Target, an ATP-cone domain-containing protein from Clostridium: MKVIKRDGRIEEFVIDKVRTSLARTSDEAKNPLTDGDLKVIEERIMRDLMALKKDKIESRQIRDVILEKLNYCGFSGIARKYESRK

Starting minibinder: SDPAAERLLRRSIREGMKYIREEGRLKRMLRSGKLGRGQRRAVEAELARVRKAKRKYAMADLYIENYIEAQRAGDPEAARESWARAMAYLAQ

Predicted structure:
């Protein structure tokens, strides 16, 4: 799976960057997720991205999938913090 | 491959949807501009309770989905762990 960046560049998708960003954002939002919860959220995000059945995904679409999952799980504060970093 | 897990997932999603709808209602009340300070505090407290319940079922849903996938992949250790975490959330 590859990512189409906002400037049109194509890069490899790295799920570890999503995990790191979520963990950092969780800590900064003063509602830290456990390591297990972060893992399950990351895994379900990855499944949602794979379910799109695209070889290339826009970075904006990846961001939207992440925000949707965080809001679904009731982590709206974390979602707002994640969104503000972009 | 696990009808009981599939039924539990559907039930958990259904319960969570009740709280998603209530969250929306409470957010609309807060945006209305028609609440006094005491009413606003009461609605915010209720919203916090509703969000906690929404999170409970949402997290349980994620772990049940992981359980189902782990079973399909023939990974009993991951399945057992995911199921235990789902049950812990639902027991809250």
């Amino acid at each position: 799976m590859k990512v189409i960046k906002r400037d049109g560049r194509i890069e490899e998708f790295v799920i570890d960057k999503v995990r790191t960003s979520l963990a950092r954002t969780s800590d900064e939002a003063k509602n830290p997720l456990t390591d297990g919860d972060l893992k399950v959220i990351e895994e379900r995000i990855m499944r949602d991205l794979m379910a799109l059945k695209k070889d290339k995904i826009e970075s904006r679409q990846i961001r939207d999938v992440i925000l949707e999952k965080l809001n679904y799980c009731g982590f709206s504060g974390i979602a707002r913090k994640y969104e503000s970093r972009k | 491959s696990d009808p009981a897990a599939e039924r539990l997932l559907r039930r958990s999603i259904r319960e969570g949807m009740k709280y998603i709808r209530e969250e929306g209602r409470l957010k609309r009340m807060l945006r209305s501009g028609k609440l006094g300070r005491g009413q606003r505090r009461a609605v915010e407290a209720e919203l916090a309770r509703v969000r906690k319940a929404k999170r409970k079922y949402a997290m349980a849903d994620l772990y049940i989905e992981n359980y189902i996938e782990a079973q399909r992949a023939g990974d009993p250790e991951a399945a057992r762990e995911s199921w235990a975490r789902a049950m812990a959330y639902l027991a809250q």

None of these binders was made or assayed, so every structure and outcome below is a computed prediction.

## Variant 1: positions 55 and 89

R55→W with Y89→N underperformed the starting design by a wide margin in silico. In the parent, R55 on helix 2 hydrogen-bonded to the backbone of target G74 and lay against F75, while Y89 on helix 3 hydrogen-bonded to target D37. The variant could not be placed reliably on the target. Either the rigid indole or the much shorter asparagine may have been responsible.

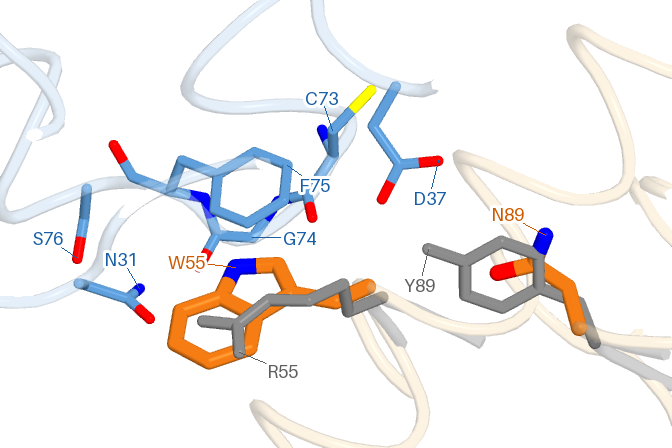
R55→W and Y89→N laid onto the parent's pose, with old side chains gray, new ones orange and target residues, including D37, G74 and F75, blue. Dashes in these pictures mark polar contacts in a single prediction; only those that persist from model to model count as bonds in the text.

## Variant 2: positions 20 and 55

With I20→M and R55→Q, the variant matched the parent in silico and was not adopted. I20 on helix 1 had only grazed target Y72, and methionine made no lasting contact. Q55 still rested on target F75 but gave up the hydrogen bond to G74, and binder K54 lost hold of target N71 and Y72. These contacts seemed dispensable in this pose.

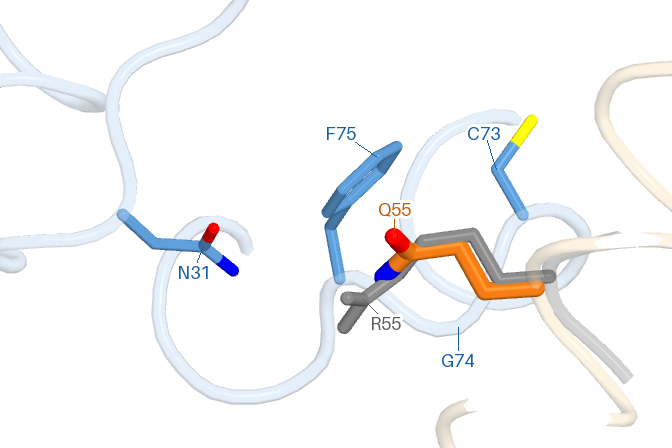
R55→Q beside target N31, C73, G74 and F75.

## Variant 3: positions 59 and 63

M59→Q and Y63→D together underperformed badly in silico. On helix 2, M59 had nestled among target D37, I41, C73 and F75, while Y63 covered V40 and hydrogen-bonded to G36 and D37. No dependable pose emerged. Plausibly, a polar amide suited the largely greasy patch poorly, or the new carboxylate was repelled by target D37.

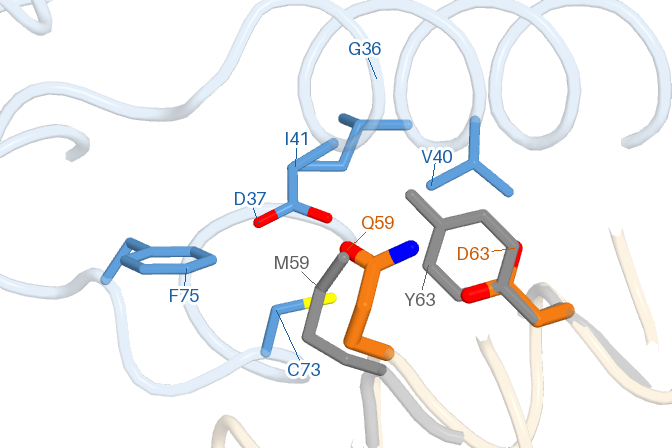
M59→Q and Y63→D laid onto the parent's pose, near target D37, V40, I41 and F75.

## Variant 4: positions 55, 59 and 63

The combination of R55→I, M59→I and Y63→N greatly underperformed in silico. It shortened the side chains that had reached target F75, I41 and V40, and left the binding mode uncertain. Isoleucine is hydrophobic but branches close to the backbone, so it may not have reached where methionine did. No single mutation could be blamed.

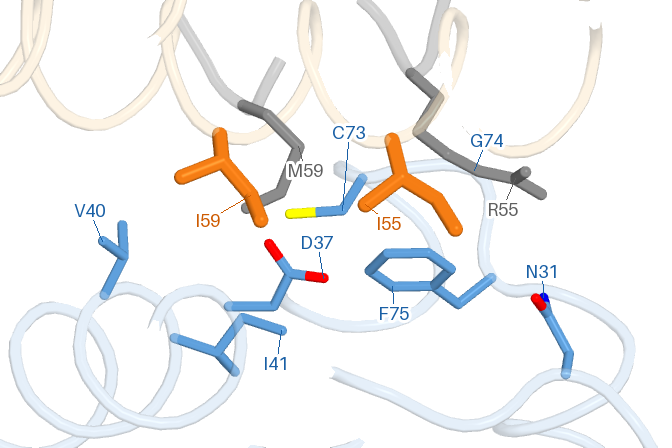
M59→I and R55→I with target D37, I41, G74 and F75.

## Variant 5: positions 54 and 63

Pairing K54→G with Y63→F produced a variant that severely underperformed in silico. K54 on helix 2 had hydrogen-bonded to the backbone of target N71 and touched Y72 and G74. Glycine removes that side chain and tends to loosen helices, while phenylalanine lacks the hydroxyl that Y63 offered to target G36 and D37. Without a trustworthy pose, these explanations remained conjecture.

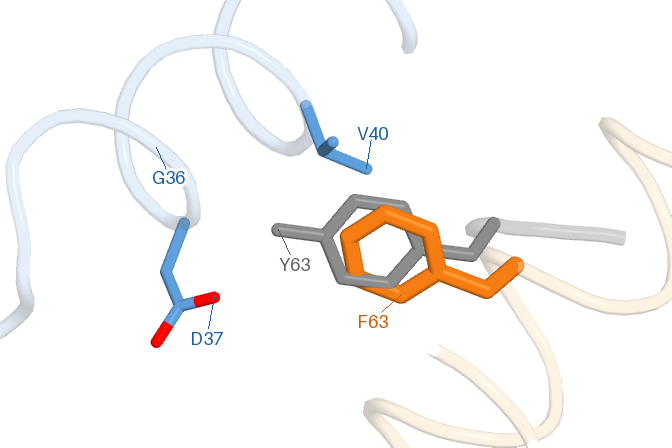
Y63→F next to target G36, D37 and V40.

## Variant 6: positions 20, 72 and 83

I20→T, R72→E and W83→F outperformed the parent in silico, and this variant became the new parent. Apart from I20 brushing target Y72, none of these binder positions touched the target consistently, before or after. The contacts did not explain the gain, though an effect on the binder's own fold or charge was possible.

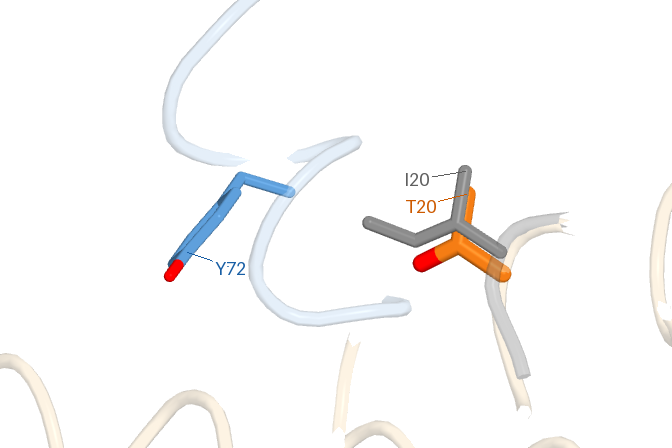
I20→T near target Y72.

## Variant 7: positions 61 and 63

The variant carrying D61→M and Y63→L outperformed in silico, and both mutations were kept. On helix 2, M61 replaced a hydrogen bond to target Y72 with nonpolar contact, for which a flexible methionine is well suited. L63 still covered target V40 but could not form the tyrosine's hydrogen bonds to G36 and D37.

The pose also shifted. Binder R51 met target N31, K54 moved its backbone hydrogen bond from target N71 to G74, and R55 let go of that G74 backbone. Binder K27 came close to the similarly charged target R80. The new fit apparently outweighed the costs, although neither mutation was tried alone.

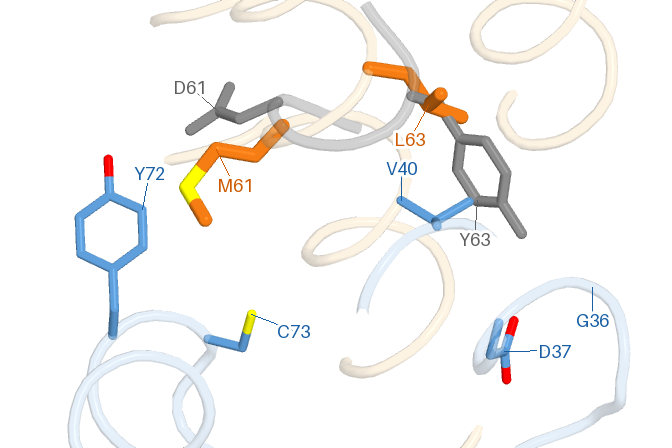
Y63→L and D61→M with target D37, V40, Y72 and C73.

## Variant 8: positions 65, 85 and 89

In silico, E65→K, R85→M and Y89→W underperformed the new parent. E65 on helix 2 had formed a salt bridge with target R44 and a hydrogen bond with Y72. Lysine lost both and sat near the positive target K69. On helix 3, M85 abandoned the salt bridge to target E43, and W89 lay over G36, D37 and V40 without hydrogen-bonding to D37. The added nonpolar contact probably could not make up for the lost polar pairings.

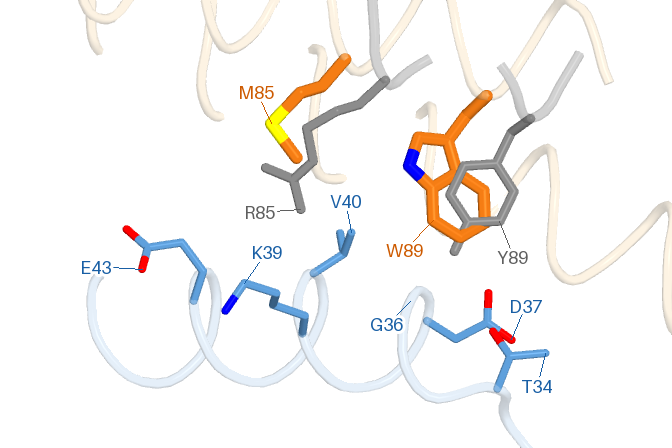
Y89→W and R85→M facing target G36, D37, V40 and E43.

## Variant 9: positions 63, 85 and 89

L63→M, R85→E and Y89→H made a variant that underperformed in silico. M63 touched target V40 much as leucine had, but neither E85 nor H89 held a steady contact, and binder R55 slipped off target P32. Glutamate cannot pair with the acidic target E43, and histidine was perhaps too short to reach D37, making helix 3 the likelier source of the decline.

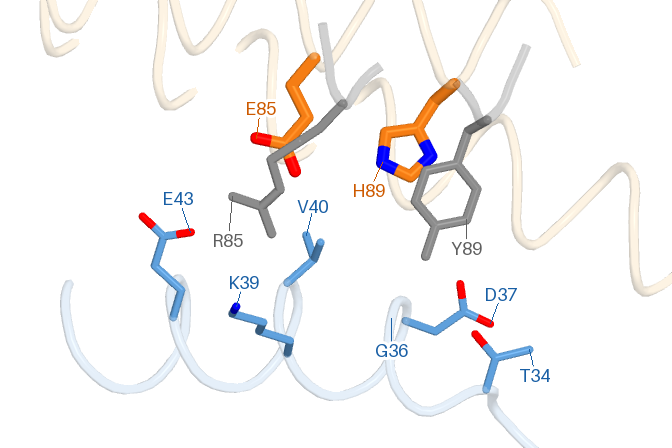
Y89→H and R85→E opposite target D37, V40 and E43.

## Variant 10: positions 58 and 62

With A58→V and L62→A, the design underperformed in silico. Both lie on helix 2, where V58 touched target C73 and F75 just as alanine had. L62 had spanned target V40, R44, Y72 and C73, whereas A62 reached only R44. Binder R55 also left target P32 and F75 and paired with D37. A hollow in the middle of the interface was the simplest explanation, though the valine may have contributed.

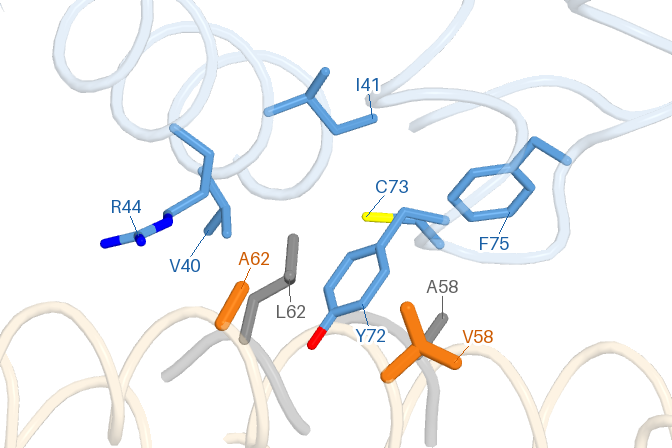
L62→A and A58→V among target V40, R44, Y72, C73 and F75.

## Variant 11: positions 55 and 69

R55→S combined with E69→Q underperformed heavily in silico. In this parent, R55 hydrogen-bonded to target N31 and the P32 backbone and leaned on F75. Serine kept F75 and found the C73 backbone, but lost N31 and P32. On helix 2, binder E69 had formed salt bridges with target R44 and R47, while neutral glutamine merely skimmed R47. Lost reach and lost charge could each have mattered.

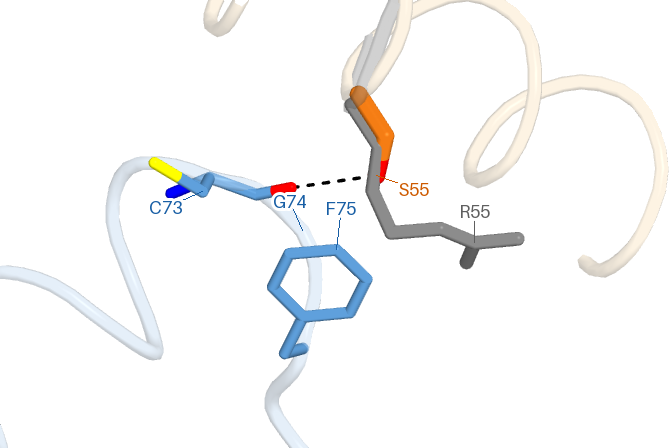
R55→S near target C73, G74 and F75, with the parent laid onto the new pose.

## Variant 12: positions 55 and 89

A variant with R55→E and Y89→H underperformed by a long way in silico. Its position on the target was unresolved. Unlike arginine, glutamate cannot donate a hydrogen bond to the backbone of target P32, and it would bring negative charge near D37. H89 had already failed to hold target D37 in variant 9.

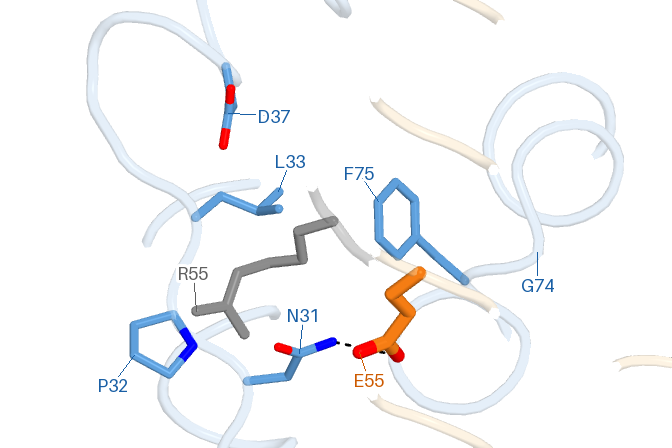
R55→E beside target N31, P32, D37 and F75.

## Variant 13: positions 63, 69 and 89

Together, L63→I, E69→L and Y89→H drastically underperformed in silico. I63 retained contact with target V40. L69 rested against target R47 with no charge to pair with it or R44, H89 scarcely reached target D37, and binder N66 lost its hydrogen bond to R44. The polar losses looked more important than the exchange of leucine for its isomer.

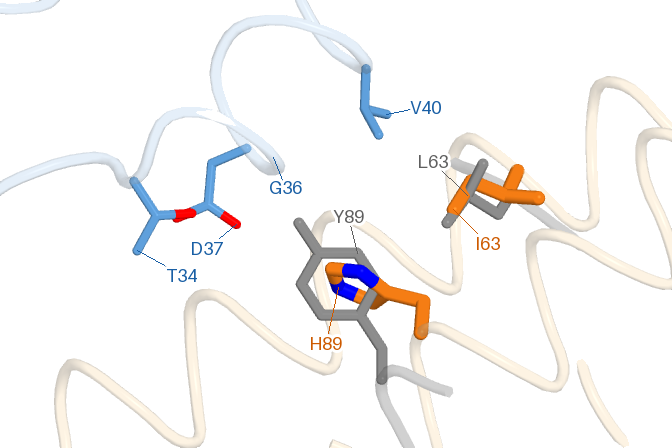
Y89→H and L63→I near target G36, D37 and V40.

## Variant 14: positions 51, 55 and 63

R51→Y, R55→E and L63→F yielded a design that underperformed steeply in silico. R51 on helix 2 had hydrogen-bonded to the backbone of target K30 and lain along N31, so this variant removed both arginines holding that loop. It also put a bulkier ring over target V40. No credible pose remained to separate these effects.

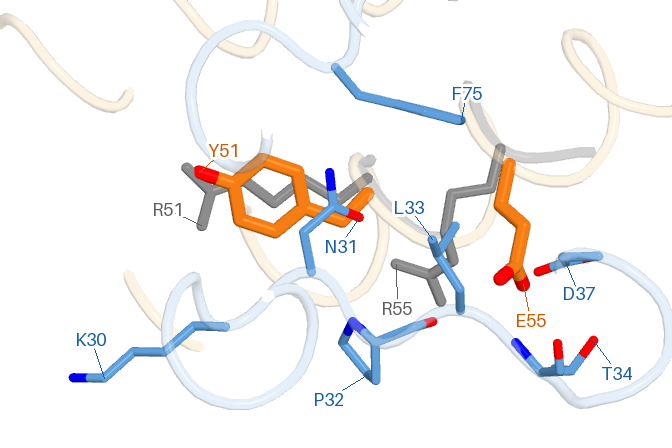
R55→E and R51→Y laid onto the parent's pose, by target K30, N31, P32 and D37.

## Variant 15: positions 63 and 69

The mutations L63→Y and E69→W left the variant greatly underperforming in silico. Y63 regained its hydrogen bonds to target G36 and D37, and the pose shifted, with binder K54 returning to target N71 and R55 to G74. This suggested that position 63 helped set the pose. W69 lay against target R47, but the salt bridges to R44 and R47 were gone. Recovering the old hydrogen bonds was evidently not enough to compensate.

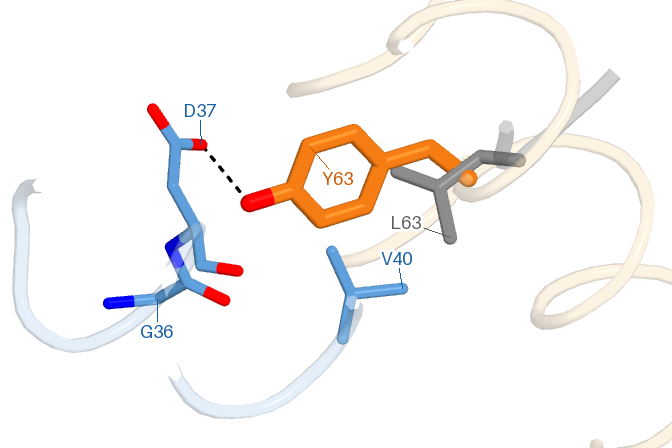
L63→Y with target G36, D37 and V40.

## Variant 16: positions 59 and 66

M59→F with N66→K outperformed the parent in silico and replaced it. F59 kept methionine's contacts with target D37, V40, I41 and F75 and extended to L33, probably filling this hydrophobic patch more completely. Farther along helix 2, K66 traded a hydrogen bond to target R44 for a salt bridge with E43, while still lying against R44. Binder E65 lost its salt bridge to R44. Either mutation, or both, could have supplied the gain.

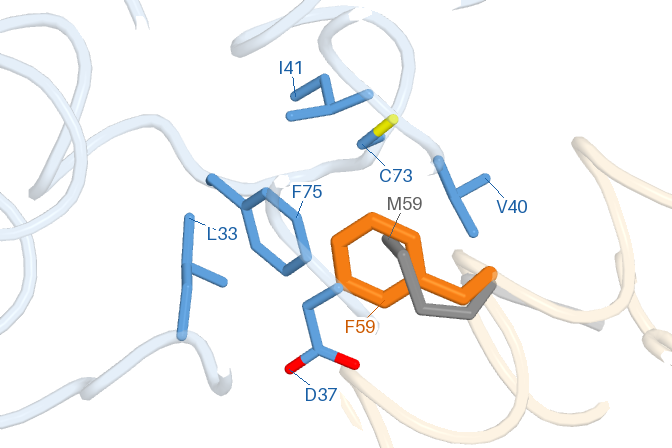
M59→F amid target L33, V40, I41 and F75.

## Variant 17: positions 51, 54 and 63

In silico, R51→M, K54→S and L63→F underperformed the new parent by a large margin. R51 and K54 had hydrogen-bonded to the backbones of target K30 and G74, respectively. Methionine cannot donate such a bond, and serine was probably too short. The pose was unreliable, as in every variant with phenylalanine at binder position 63, although that mutation never came alone.

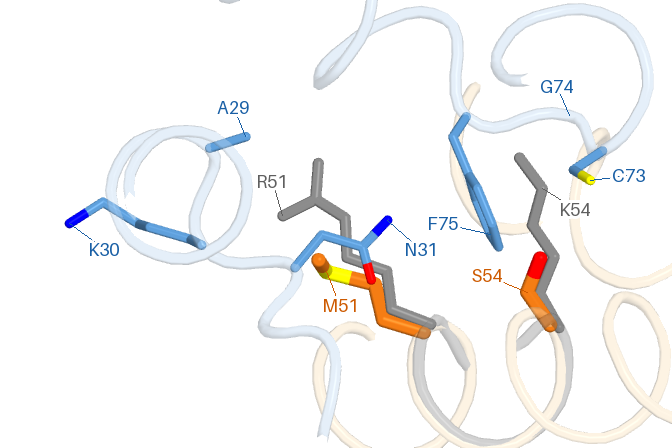
K54→S and R51→M laid onto the parent's pose, near target K30, N31 and G74.

## Variant 18: positions 51 and 85

Introducing R51→L and R85→Q gave a variant that underperformed in silico. L51 lost target K30 and N31 and only brushed G74, while Q85 grazed target V40 instead of pairing with E43. Binder R55 swung from target N31 and P32 to G74, and K54 lost its hydrogen bond there. A new hydrogen bond from binder K27 to target S76 apparently did not offset these losses.

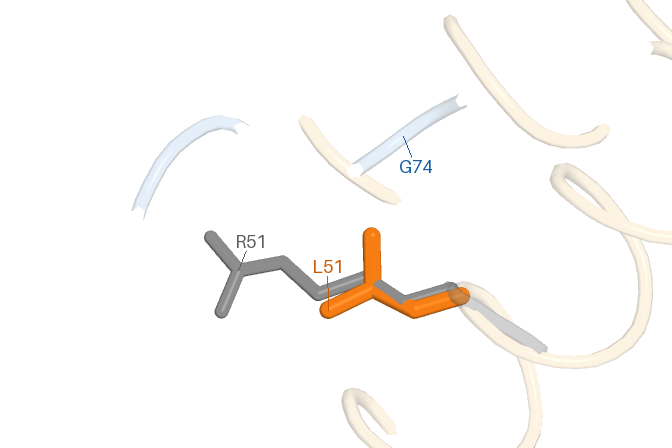
R51→L near target G74, with the parent laid onto the new pose.

## The resulting design

Variant 16 was the best overall and far outperformed the starting design in silico, with a confidently predicted interface. It carried I20→T, M59→F, D61→M, Y63→L, N66→K, R72→E and W83→F.

Final sequence: SDPAAERLLRRSIREGMKYTREEGRLKRMLRSGKLGRGQRRAVEAELARVRKAKRKYAFAMLLIEKYIEAQEAGDPEAARESFARAMAYLAQ

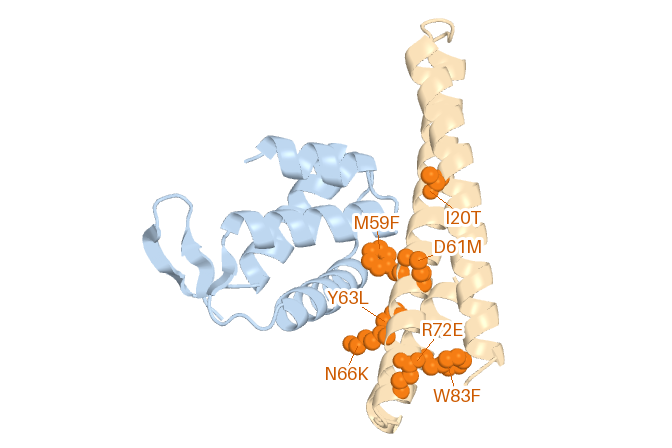
The final complex, with the target pale blue, the binder pale orange and side chains that differ from the start as orange spheres.

## What the target wants

Because mutations came in groups, the preferences at individual positions are inferences. The predictions favor a hydrophobic center on binder helix 2: phenylalanine at 59 against target L33, V40, I41 and F75, methionine at 61 against Y72 and C73, and leucines at 62 and 63 over V40. Alanine was sufficient at 58.

Around that center, they favor long hydrogen-bond donors, with binder R51 and R55 on the target's K30–P32 loop and K54 on its G74 backbone. Complementary charges complete the rim: binder E69 faces target R44 and R47, and K66 and R85 face target E43. Binder E65 hydrogen-bonds to target Y72, and Y89 to target D37.

The predictions argue against shrinking binder L62, putting a polar residue at 59, or placing an aromatic ring at 63 in the final pose. They also disfavor positive charge at 65, negative charge at 55, and losing the charge at 69 or 85. Replacing the binder's polar rim residues with hydrophobic ones generally accompanied weaker predicted binding, even where the new side chain still touched the target.